# A nanobody against a DUF1330 domain-containing protein

Target, a DUF1330 domain-containing protein: MPKGYWVSVYRTISDPEKLAAYNKLARQAVQPWGGRTLVRGGRVVAHDAGIAERTVLVEFDSFEQAVAARESAAYQEALVALSDGVERDFRIVEGID

Starting nanobody, numbered sequentially along the chain: QVQLVESGGGSVQAGGSLRLSCAASGNTLSAYVMGWFRQAPGKEREGVAALNAGDGSTYYADSVKGRFTVSLDNAKNTVYLQMNSLKPEDTALYYCAAAYDDGDKLTIRPRYYQYWGQGTQVTVSA

A model of the two together, with the target as the first chain:
Amino acid sequence: MPKGYWVSVYRTISDPEKLAAYNKLARQAVQPWGGRTLVRGGRVVAHDAGIAERTVLVEFDSFEQAVAARESAAYQEALVALSDGVERDFRIVEGID
Amino acid sequence: QVQLVESGGGSVQAGGSLRLSCAASGNTLSAYVMGWFRQAPGKEREGVAALNAGDGSTYYADSVKGRFTVSLDNAKNTVYLQMNSLKPEDTALYYCAAAYDDGDKLTIRPRYYQYWGQGTQVTVSA
Repeated sequence: MPKGYWVSVYRTISDPEKLAAYNKLARQAVQPWGGRTLVRGGRVVAHDAGIAERTVLVEFDSFEQAVAARESAAYQEALVALSDGVERDFRIVEGID
Repeated sequence: QVQLVESGGGSVQAGGSLRLSCAASGNTLSAYVMGWFRQAPGKEREGVAALNAGDGSTYYADSVKGRFTVSLDNAKNTVYLQMNSLKPEDTALYYCAAAYDDGDKLTIRPRYYQYWGQGTQVTVSA
């Protein structure tokens, strides 16, 4: 079964305190859905239109689990805490395996 | 988005003390996890200590526990590493690093840190 992925690439972090609050809630929110963090804010090299800022990659057992995690009530609460604290691209994408 | 500059390195005899400083600019540290790392010649970079700047919690490598203390001065936007009872095996290039607080347990694994200083040398002679 192909994996599902959260790909979250940040452009601007204008409120690091809101990001911190979001991170704490989001970590708890994804646990029931089996998310495995593969990349969490490590070093970034950017090319083309890329931005050398925080990048997060989470792997789920399926695309459907990745979507369900995003739509969960607990994760929506985390998004309220994030509010307007960042600009990011957040994508859910299916893997090839 | 945060710049880190270490200072305070130097040479000291075994049993001595040094205090390293890591001055941050660009943002306040309150939403960050701060880490101290070191690298001896021919060895991989290893974690020494971490501090969550928001809640003050700390974590230490077993090899330095009881001898080293990490602390924060919010007014100066600076993290310190007080190193006591230094040993020759503490000789290394010491780095400060920062990561956004992820709500996870504190870690001294280098791959979790995005922003790095240039390092400051500590040499402990027998």

All structures and binding changes here are computed predictions, not observations.

## Round 1: Asp102 to Ser, Gln114 to Tyr

The starting binder is the first reference. In its CDR3 loop, Asp102 forms salt bridges with target Arg40 and Arg54 and a hydrogen bond with Asn23, while Gln114 hydrogen-bonds to target Glu53. With both swaps included, the binder is predicted to underperform the reference. No reliable bound arrangement emerges. Removing a negative charge beside arginines is a plausible cause, but the tyrosine may share responsibility.

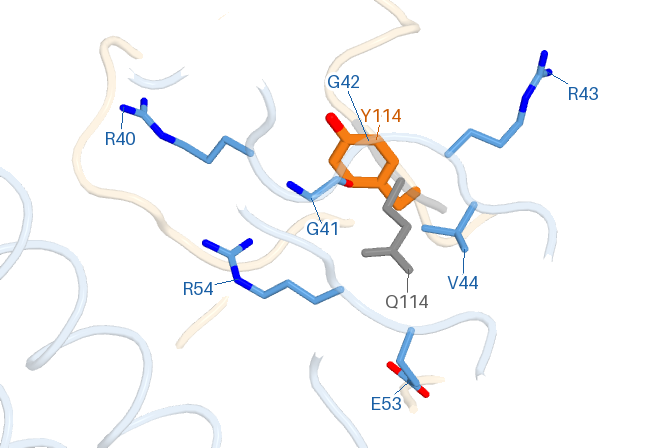
Gln114 to Tyr near target Arg40, Glu53 and Arg54, with the old side chain gray, the new one orange and target residues blue. Throughout, dashed lines are the polar contacts of just the one model drawn; the description keeps to bonds found in a majority of the models.

## Round 2: Asp104 to Glu

Binder Asp104, in CDR3, lies against target Arg27 and Arg40 and forms salt bridges with both. The predicted verdict on lengthening it is neutral. Glutamate keeps these contacts, probably because flexible arginines can follow the displaced charge. Nearby, binder Tyr100 gains a hydrogen bond to target Glu53, while Asp102 loses its bonds to target Asn23 and Arg54. The reference stays.

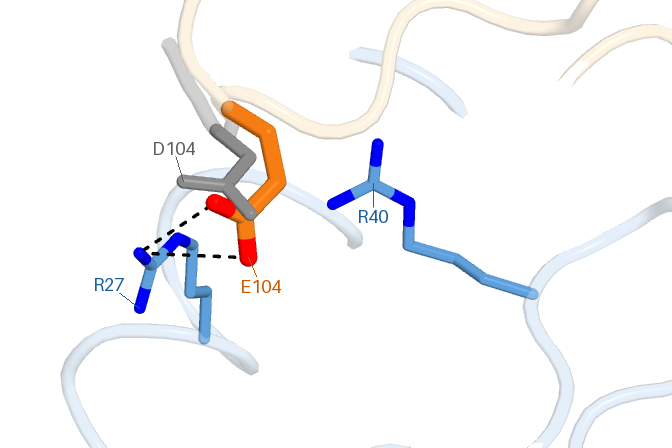
Asp104 to Glu beside target Arg27 and Arg40.

## Round 3: Gly103 to Tyr

The binder is changed at CDR3 Gly103, which only grazes target Lys24 and Arg27. What follows for predicted binding is impairment. The variant cannot be placed on the target with confidence. The loop may need glycine's small size or backbone freedom here, and the swap is dropped.

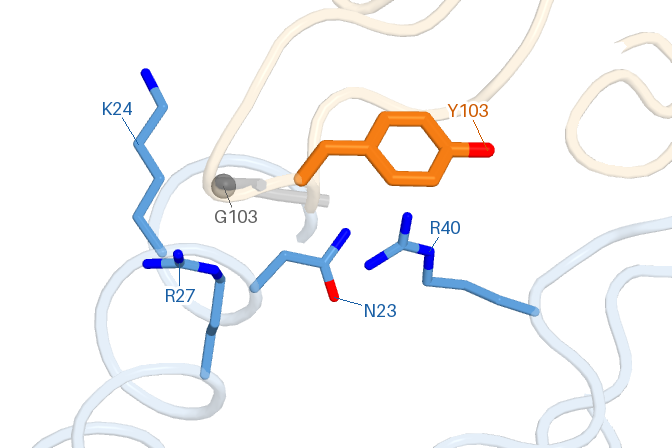
Gly103 to Tyr, with the variant laid onto the earlier pose near target Asn23, Lys24, Arg27 and Arg40.

## Round 4: Tyr32 to Leu, Gln114 to Glu

Binder Tyr32, in CDR1, brushes target Pro16, and Gln114 hydrogen-bonds to target Glu53. With these swaps, predicted binding gets better, and the variant becomes the reference.

Leu32 makes no lasting contact, while Glu114 rests against target Gly41 and forms a salt bridge with Arg54. Binder Asn27 now meets target Pro16, and Asp101 meets Lys24. Binder Asp102 trades its bonds to target Asn23 and Arg54 for simple contact with Asn23, and Asp104 packs less closely against Arg40. The new charge pair is an attractive explanation, but neither swap is tested alone.

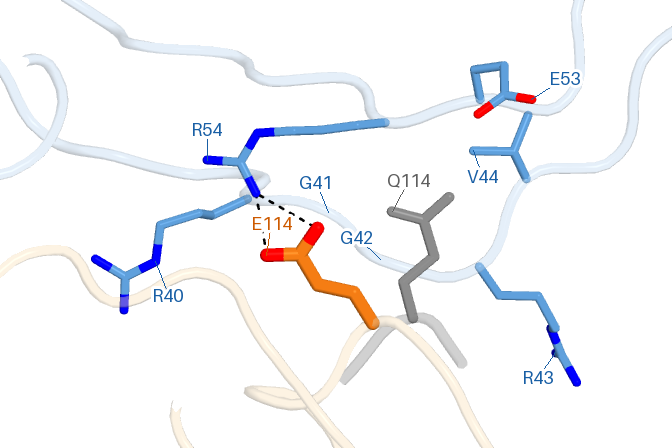
Gln114 to Glu near target Gly41, Glu53 and Arg54.

## Round 5: Gly103 to Thr, Asp104 to Arg

In the current reference, the backbone of Gly103 hydrogen-bonds to target Arg27, and Asp104 lies against the same arginine. Carrying both swaps, the binder is predicted to bind far less readily, and it has no dependable pose. Arginine would bring positive charge toward target Arg27 and Arg40, while branched threonine could strain the loop. Either could be responsible, and neither is kept.

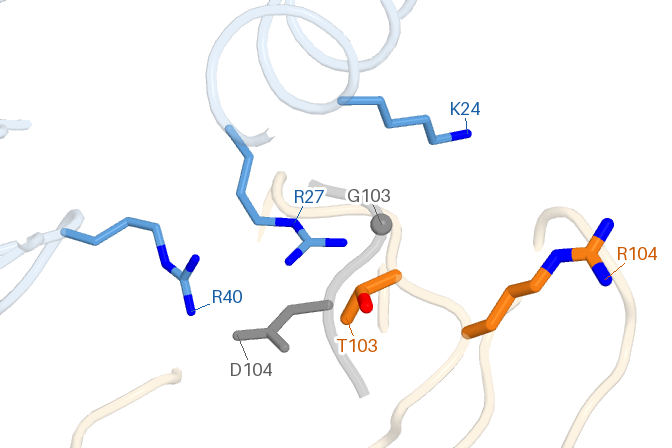
Gly103 to Thr and Asp104 to Arg, laid onto the earlier pose beside target Lys24, Arg27 and Arg40.

## Round 6: Gly103 to Ala

This swap adds a methyl group to the binder glycine whose backbone bonds to target Arg27. If it goes ahead, the reference is predicted to remain the better binder by far. Ala103 loses that bond and only skims target Arg27 and Arg40. Binder Asp101 and Asp104 lose their packing with Lys24 and Arg27 respectively, although Asp102 gains bonds to target Arg40 and Arg54. Since even a methyl is costly, the loop probably relies on a shape that glycine adopts most easily.

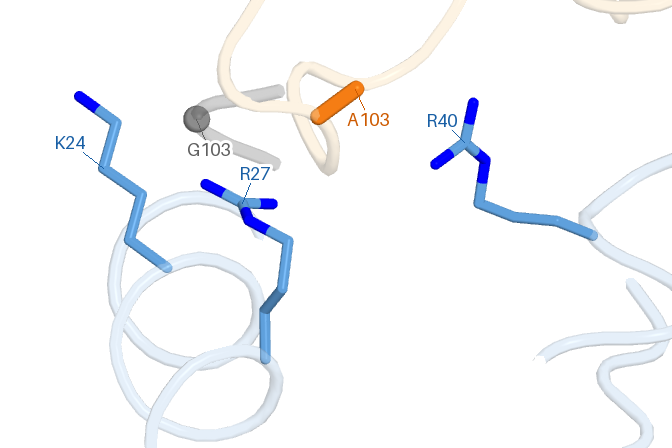
Gly103 to Ala near target Lys24, Arg27 and Arg40.

## Round 7: Ser30 to Lys, Asp104 to Tyr

Binder Ser30, in CDR1, hydrogen-bonds to target Glu17, and Asp104 contacts target Arg27. With both swaps in place, the binder is expected to track the reference closely. Lys30 hardly reaches Glu17 despite their opposite charges, while Tyr104 lies against Arg27, as aromatic rings often do with arginine. An acid at 104 therefore seems dispensable, though the two effects could offset each other. The reference stays.

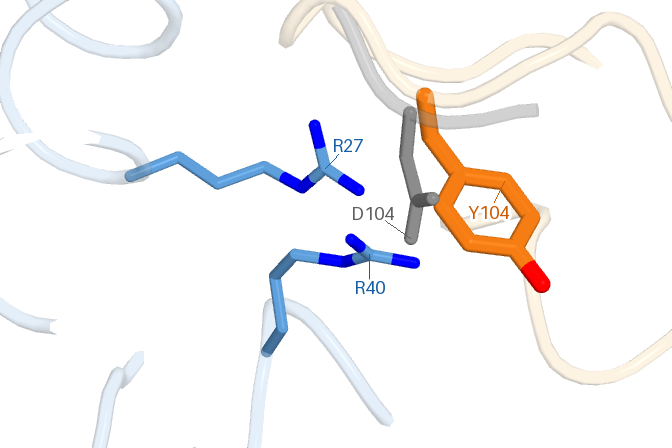
Asp104 to Tyr beside target Arg27 and Arg40.

## Round 8: Ala31 to Ser

Binder Ala31, in CDR1, nestles against Pro16 and Glu17 on a target helix. The computed verdict on adding a hydroxyl is destabilizing for binding, so alanine stays. Serine touches the same residues, and the contacts alone do not explain the loss. Partly burying a hydroxyl without a hydrogen-bond partner may be the cost.

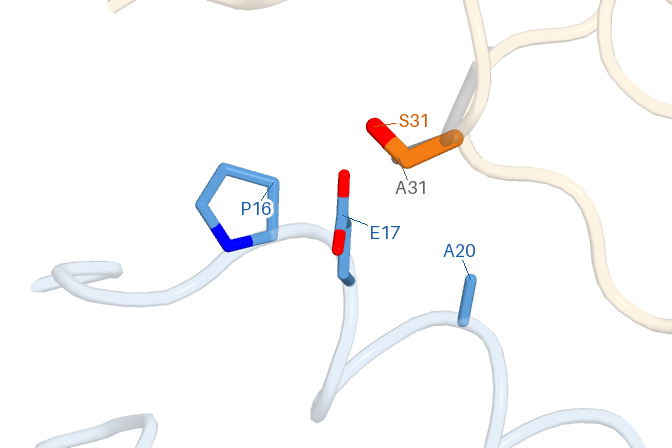
Ala31 to Ser near target Pro16, Glu17 and Ala20.

## Round 9: Ala99 to Gly

The binder is changed at Ala99, near the start of CDR3, which has no persistent contact with the target. What follows is a large predicted impairment, and the swap is dropped. Glycine makes no lasting contact either, so the interface offers no direct explanation. Alanine may steady the loop and help position neighboring Tyr100.

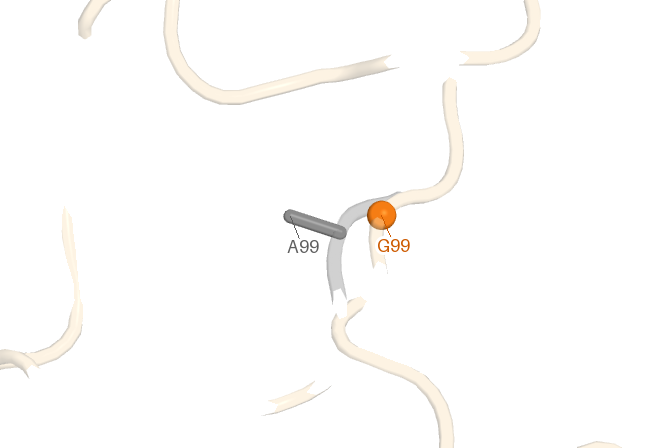
Ala99 to Gly, with no target residue close enough to be drawn.

## Round 10: Tyr112 to Phe

Binder Tyr112, in CDR3, lightly touches Arg40 on a target strand. When its hydroxyl is removed, predicted binding gets worse. Phenylalanine actually makes fuller contact with Arg40, so the contacts do not account for the result. The hydroxyl may help with solvation or loop structure, and tyrosine is retained.

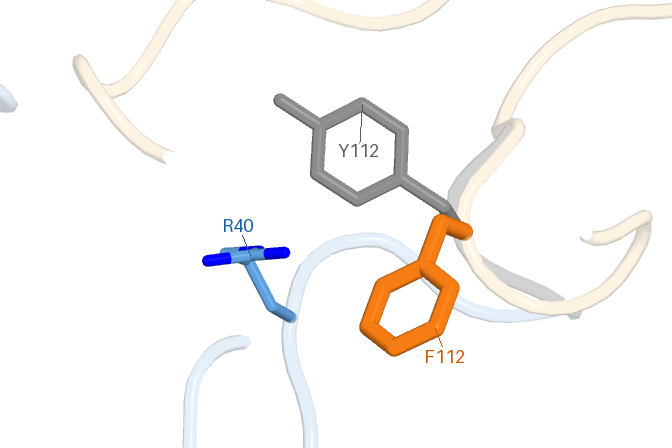
Tyr112 to Phe beside target Arg40.

## Round 11: Tyr112 to Glu, Glu114 to Gln

Binder Tyr112 grazes target Arg40, while Glu114 contacts target Gly41 and pairs with Arg54. With these swaps, the binder is predicted to bind less readily, and the reference stays.

Glu112 only skims Arg40 and Gly41. Gln114 loses the salt bridge but hydrogen-bonds to target Glu53, makes a backbone bond with Gly41 and touches Gly42. Binder Asp102 regains target Arg54 and Trp116 reaches Arg43, while Asp101 shifts from Lys24 to Ala20 and CDR1 loses contacts with Pro16 and Glu17. The binder appears to shift toward the target's loops at the expense of the helix, though neither swap can be singled out.

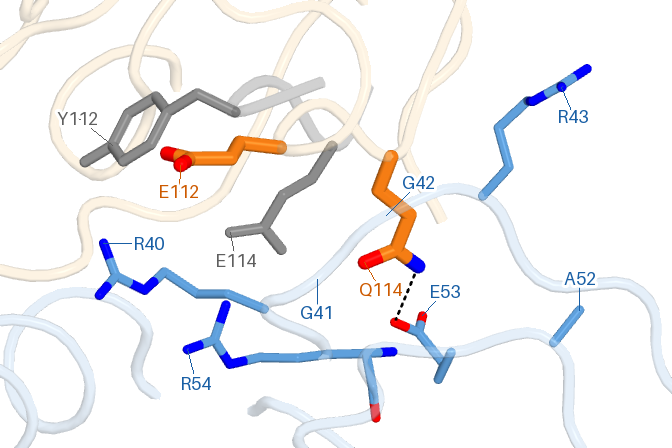
Tyr112 to Glu and Glu114 to Gln near target Arg40, Gly41, Glu53 and Arg54.

## Round 12: Asn27 to Met

Binder Asn27, in CDR1, rests against target Pro16. If methionine takes its place, the reference is predicted to be matched. Met27 makes the same contact, suggesting that this position tolerates polar and nonpolar side chains alike. Asparagine stays.

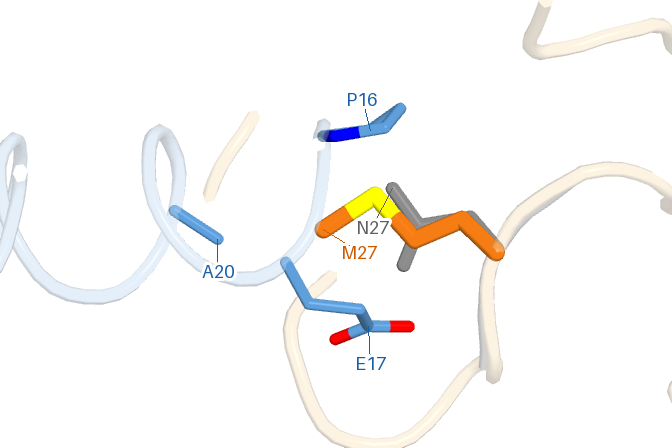
Asn27 to Met near target Pro16, Glu17 and Ala20, with the old binder laid onto the new pose.

## Round 13: Tyr100 to Ser

Binder Tyr100, in CDR3, fits against target Ile13, Leu19 and Arg54. As long as serine replaces it, the binder is expected to underperform the reference by a wide margin. No trustworthy complex emerges. Serine keeps a hydroxyl but cannot cover the hydrophobic patch of Ile13 and Leu19, which suggests that the ring is an anchor.

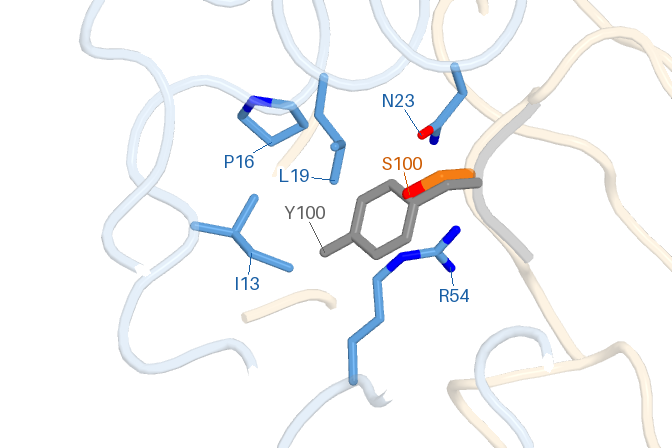
Tyr100 to Ser near target Ile13, Leu19 and Arg54.

## Round 14: Tyr112 to Val, Glu114 to Lys

Binder Tyr112 sits at the edge of target Arg40, and Glu114 forms its salt bridge with target Arg54. The predicted verdict on this pair is strongly destabilizing, with the binder's position left uncertain. Lysine would face Arg54 with a like charge, and valine removes the tyrosine ring. Both may contribute, and neither is kept.

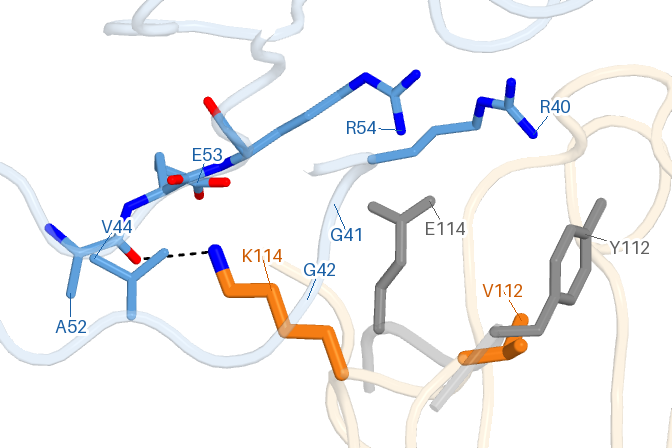
Tyr112 to Val and Glu114 to Lys near target Arg40, Gly41, Glu53 and Arg54.

## Round 15: Tyr100 to Arg

The binder is again changed at the tyrosine that contacts target Ile13, Leu19 and Arg54. A large impairment is predicted, and no convincing pose is found. Arginine is long but brings positive charge to a hydrophobic patch bordered by Arg54. Taken with the serine result, this suggests that the site needs a broad, uncharged surface. Tyrosine stays.

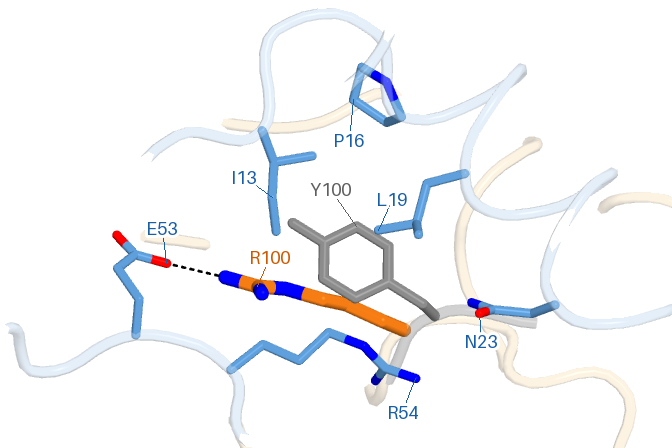
Tyr100 to Arg near target Ile13, Leu19, Glu53 and Arg54.

## Round 16: Asp101 to Gln

Binder Asp101, in CDR3, lies against target Lys24 and forms a salt bridge with it. With glutamine here, predicted binding gets better, and this variant becomes the reference. Gln101 gives up Lys24, and its backbone hydrogen-bonds to target Asn23, as that of Asp101 did in the starting design. An exposed salt bridge can be worth little in water, and releasing this one may let the loop settle better against the helix.

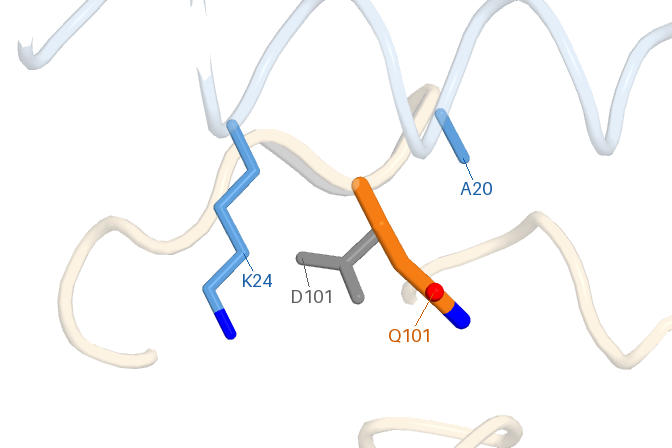
Asp101 to Gln near target Ala20 and Lys24.

## Round 17: Glu114 to Trp

Binder Glu114 touches target Gly41 and pairs with Arg54. Carrying tryptophan instead, the binder is predicted to bind far less readily, and its placement is unreliable. The swap removes the charge and probably crowds the target's loops. Made alone, it shows that this position matters, without separating charge from size. Glutamate stays.

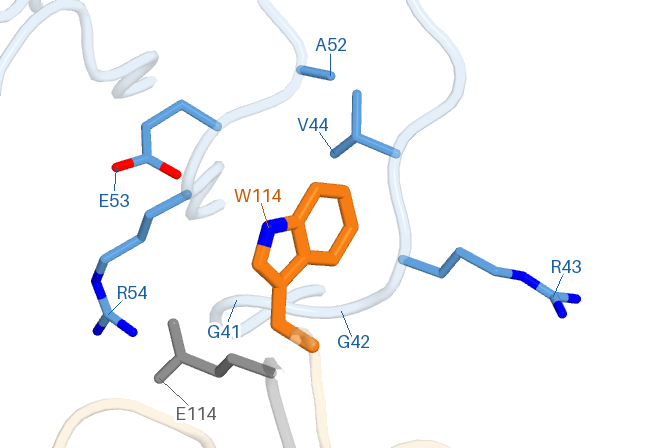
Glu114 to Trp near target Gly41, Gly42, Glu53 and Arg54.

## Round 18: Thr28 to Ile

Binder Thr28, in CDR1, makes only glancing contact with target Glu17. If isoleucine goes in, the reference is predicted to be outperformed, so the swap is carried forward. Ile28 settles against target Pro16, while binder Asn27 loses that contact. Isoleucine keeps threonine's branching but is nonpolar, which probably suits the proline ring.

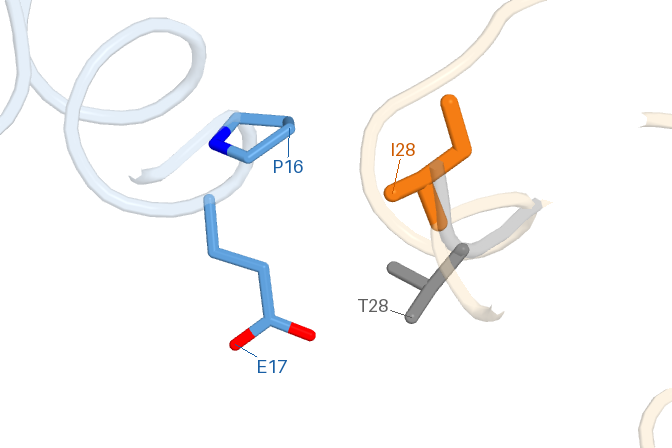
Thr28 to Ile beside target Pro16 and Glu17.

## Round 19: Ser30 to Tyr, Tyr115 to Asn

Binder Ser30 hydrogen-bonds to target Glu17, and Tyr115, in CDR3, brushes target Ile13 and Glu53. With both swaps included, the binder is predicted to underperform the reference, which stays. Tyr30 leans on Glu17 without the hydrogen bond, and Asn115 has no lasting contact. The lost bond, the new bulk or the missing ring at 115 could each be responsible.

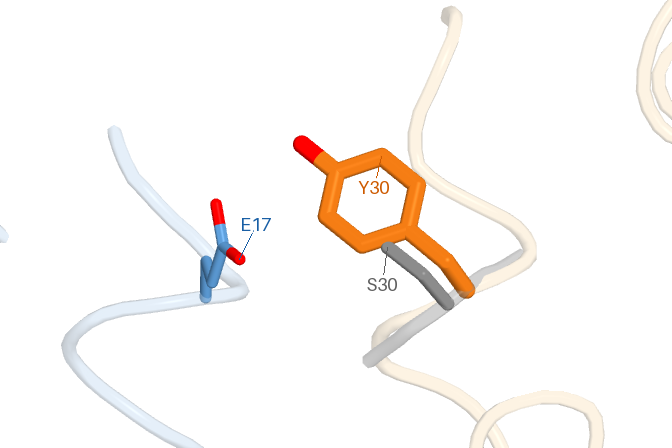
Ser30 to Tyr beside target Glu17.

## The final design and what the target wants

The best design is the reference from round 18, carrying Thr28 to Ile, Tyr32 to Leu, Asp101 to Gln and Gln114 to Glu. It is predicted to bind far better than the starting nanobody, with a confidently modelled interface.

Final sequence: QVQLVESGGGSVQAGGSLRLSCAASGNILSALVMGWFRQAPGKEREGVAALNAGDGSTYYADSVKGRFTVSLDNAKNTVYLQMNSLKPEDTALYYCAAAYQDGDKLTIRPRYYEYWGQGTQVTVSA

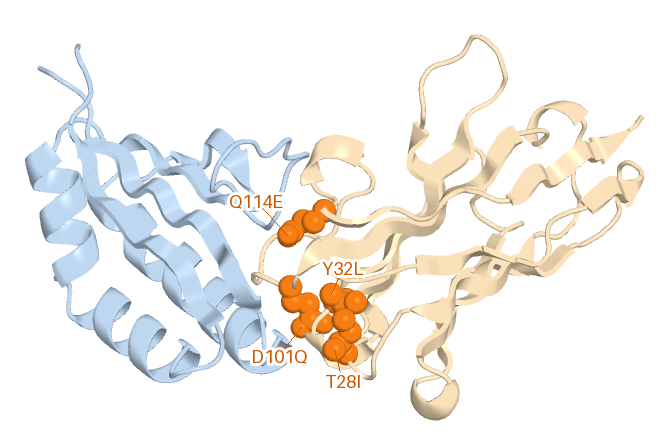
The whole final complex, with the target pale blue, the binder pale orange and the side chains that differ from the start as orange spheres.

The predictions favor an aromatic anchor with acidic residues nearby. Binder Tyr100 covers target Ile13 and Leu19 beside Arg54, and neither serine nor arginine can stand in for it. Binder Asp102 pairs with target Arg40 and Glu114 with Arg54, although their charges are never tested in isolation. Binder Asp104 pairs with target Arg27 and Arg40, but glutamate serves equally well, and tyrosine is tolerated alongside Lys30. Acid is not preferred everywhere: neutral Gln101, with its backbone bonded to target Asn23, is favored over aspartate.

Around target Pro16 and Glu17, the predictions favor nonpolar Ile28 and small Ala31 on the binder, with Ser30 supplying a hydrogen bond that may be dispensable. They also favor keeping Tyr112 beside target Arg40, and Ala99 and Gly103, which probably shape CDR3.

The changes they disfavor are a side chain at binder position 103, glycine at 99, serine at 31, loss of the hydroxyl at 112 and a bulky ring at 114. Positive charge facing the target's arginines also looks best avoided, although at 104 and 114 the evidence comes only from paired swaps.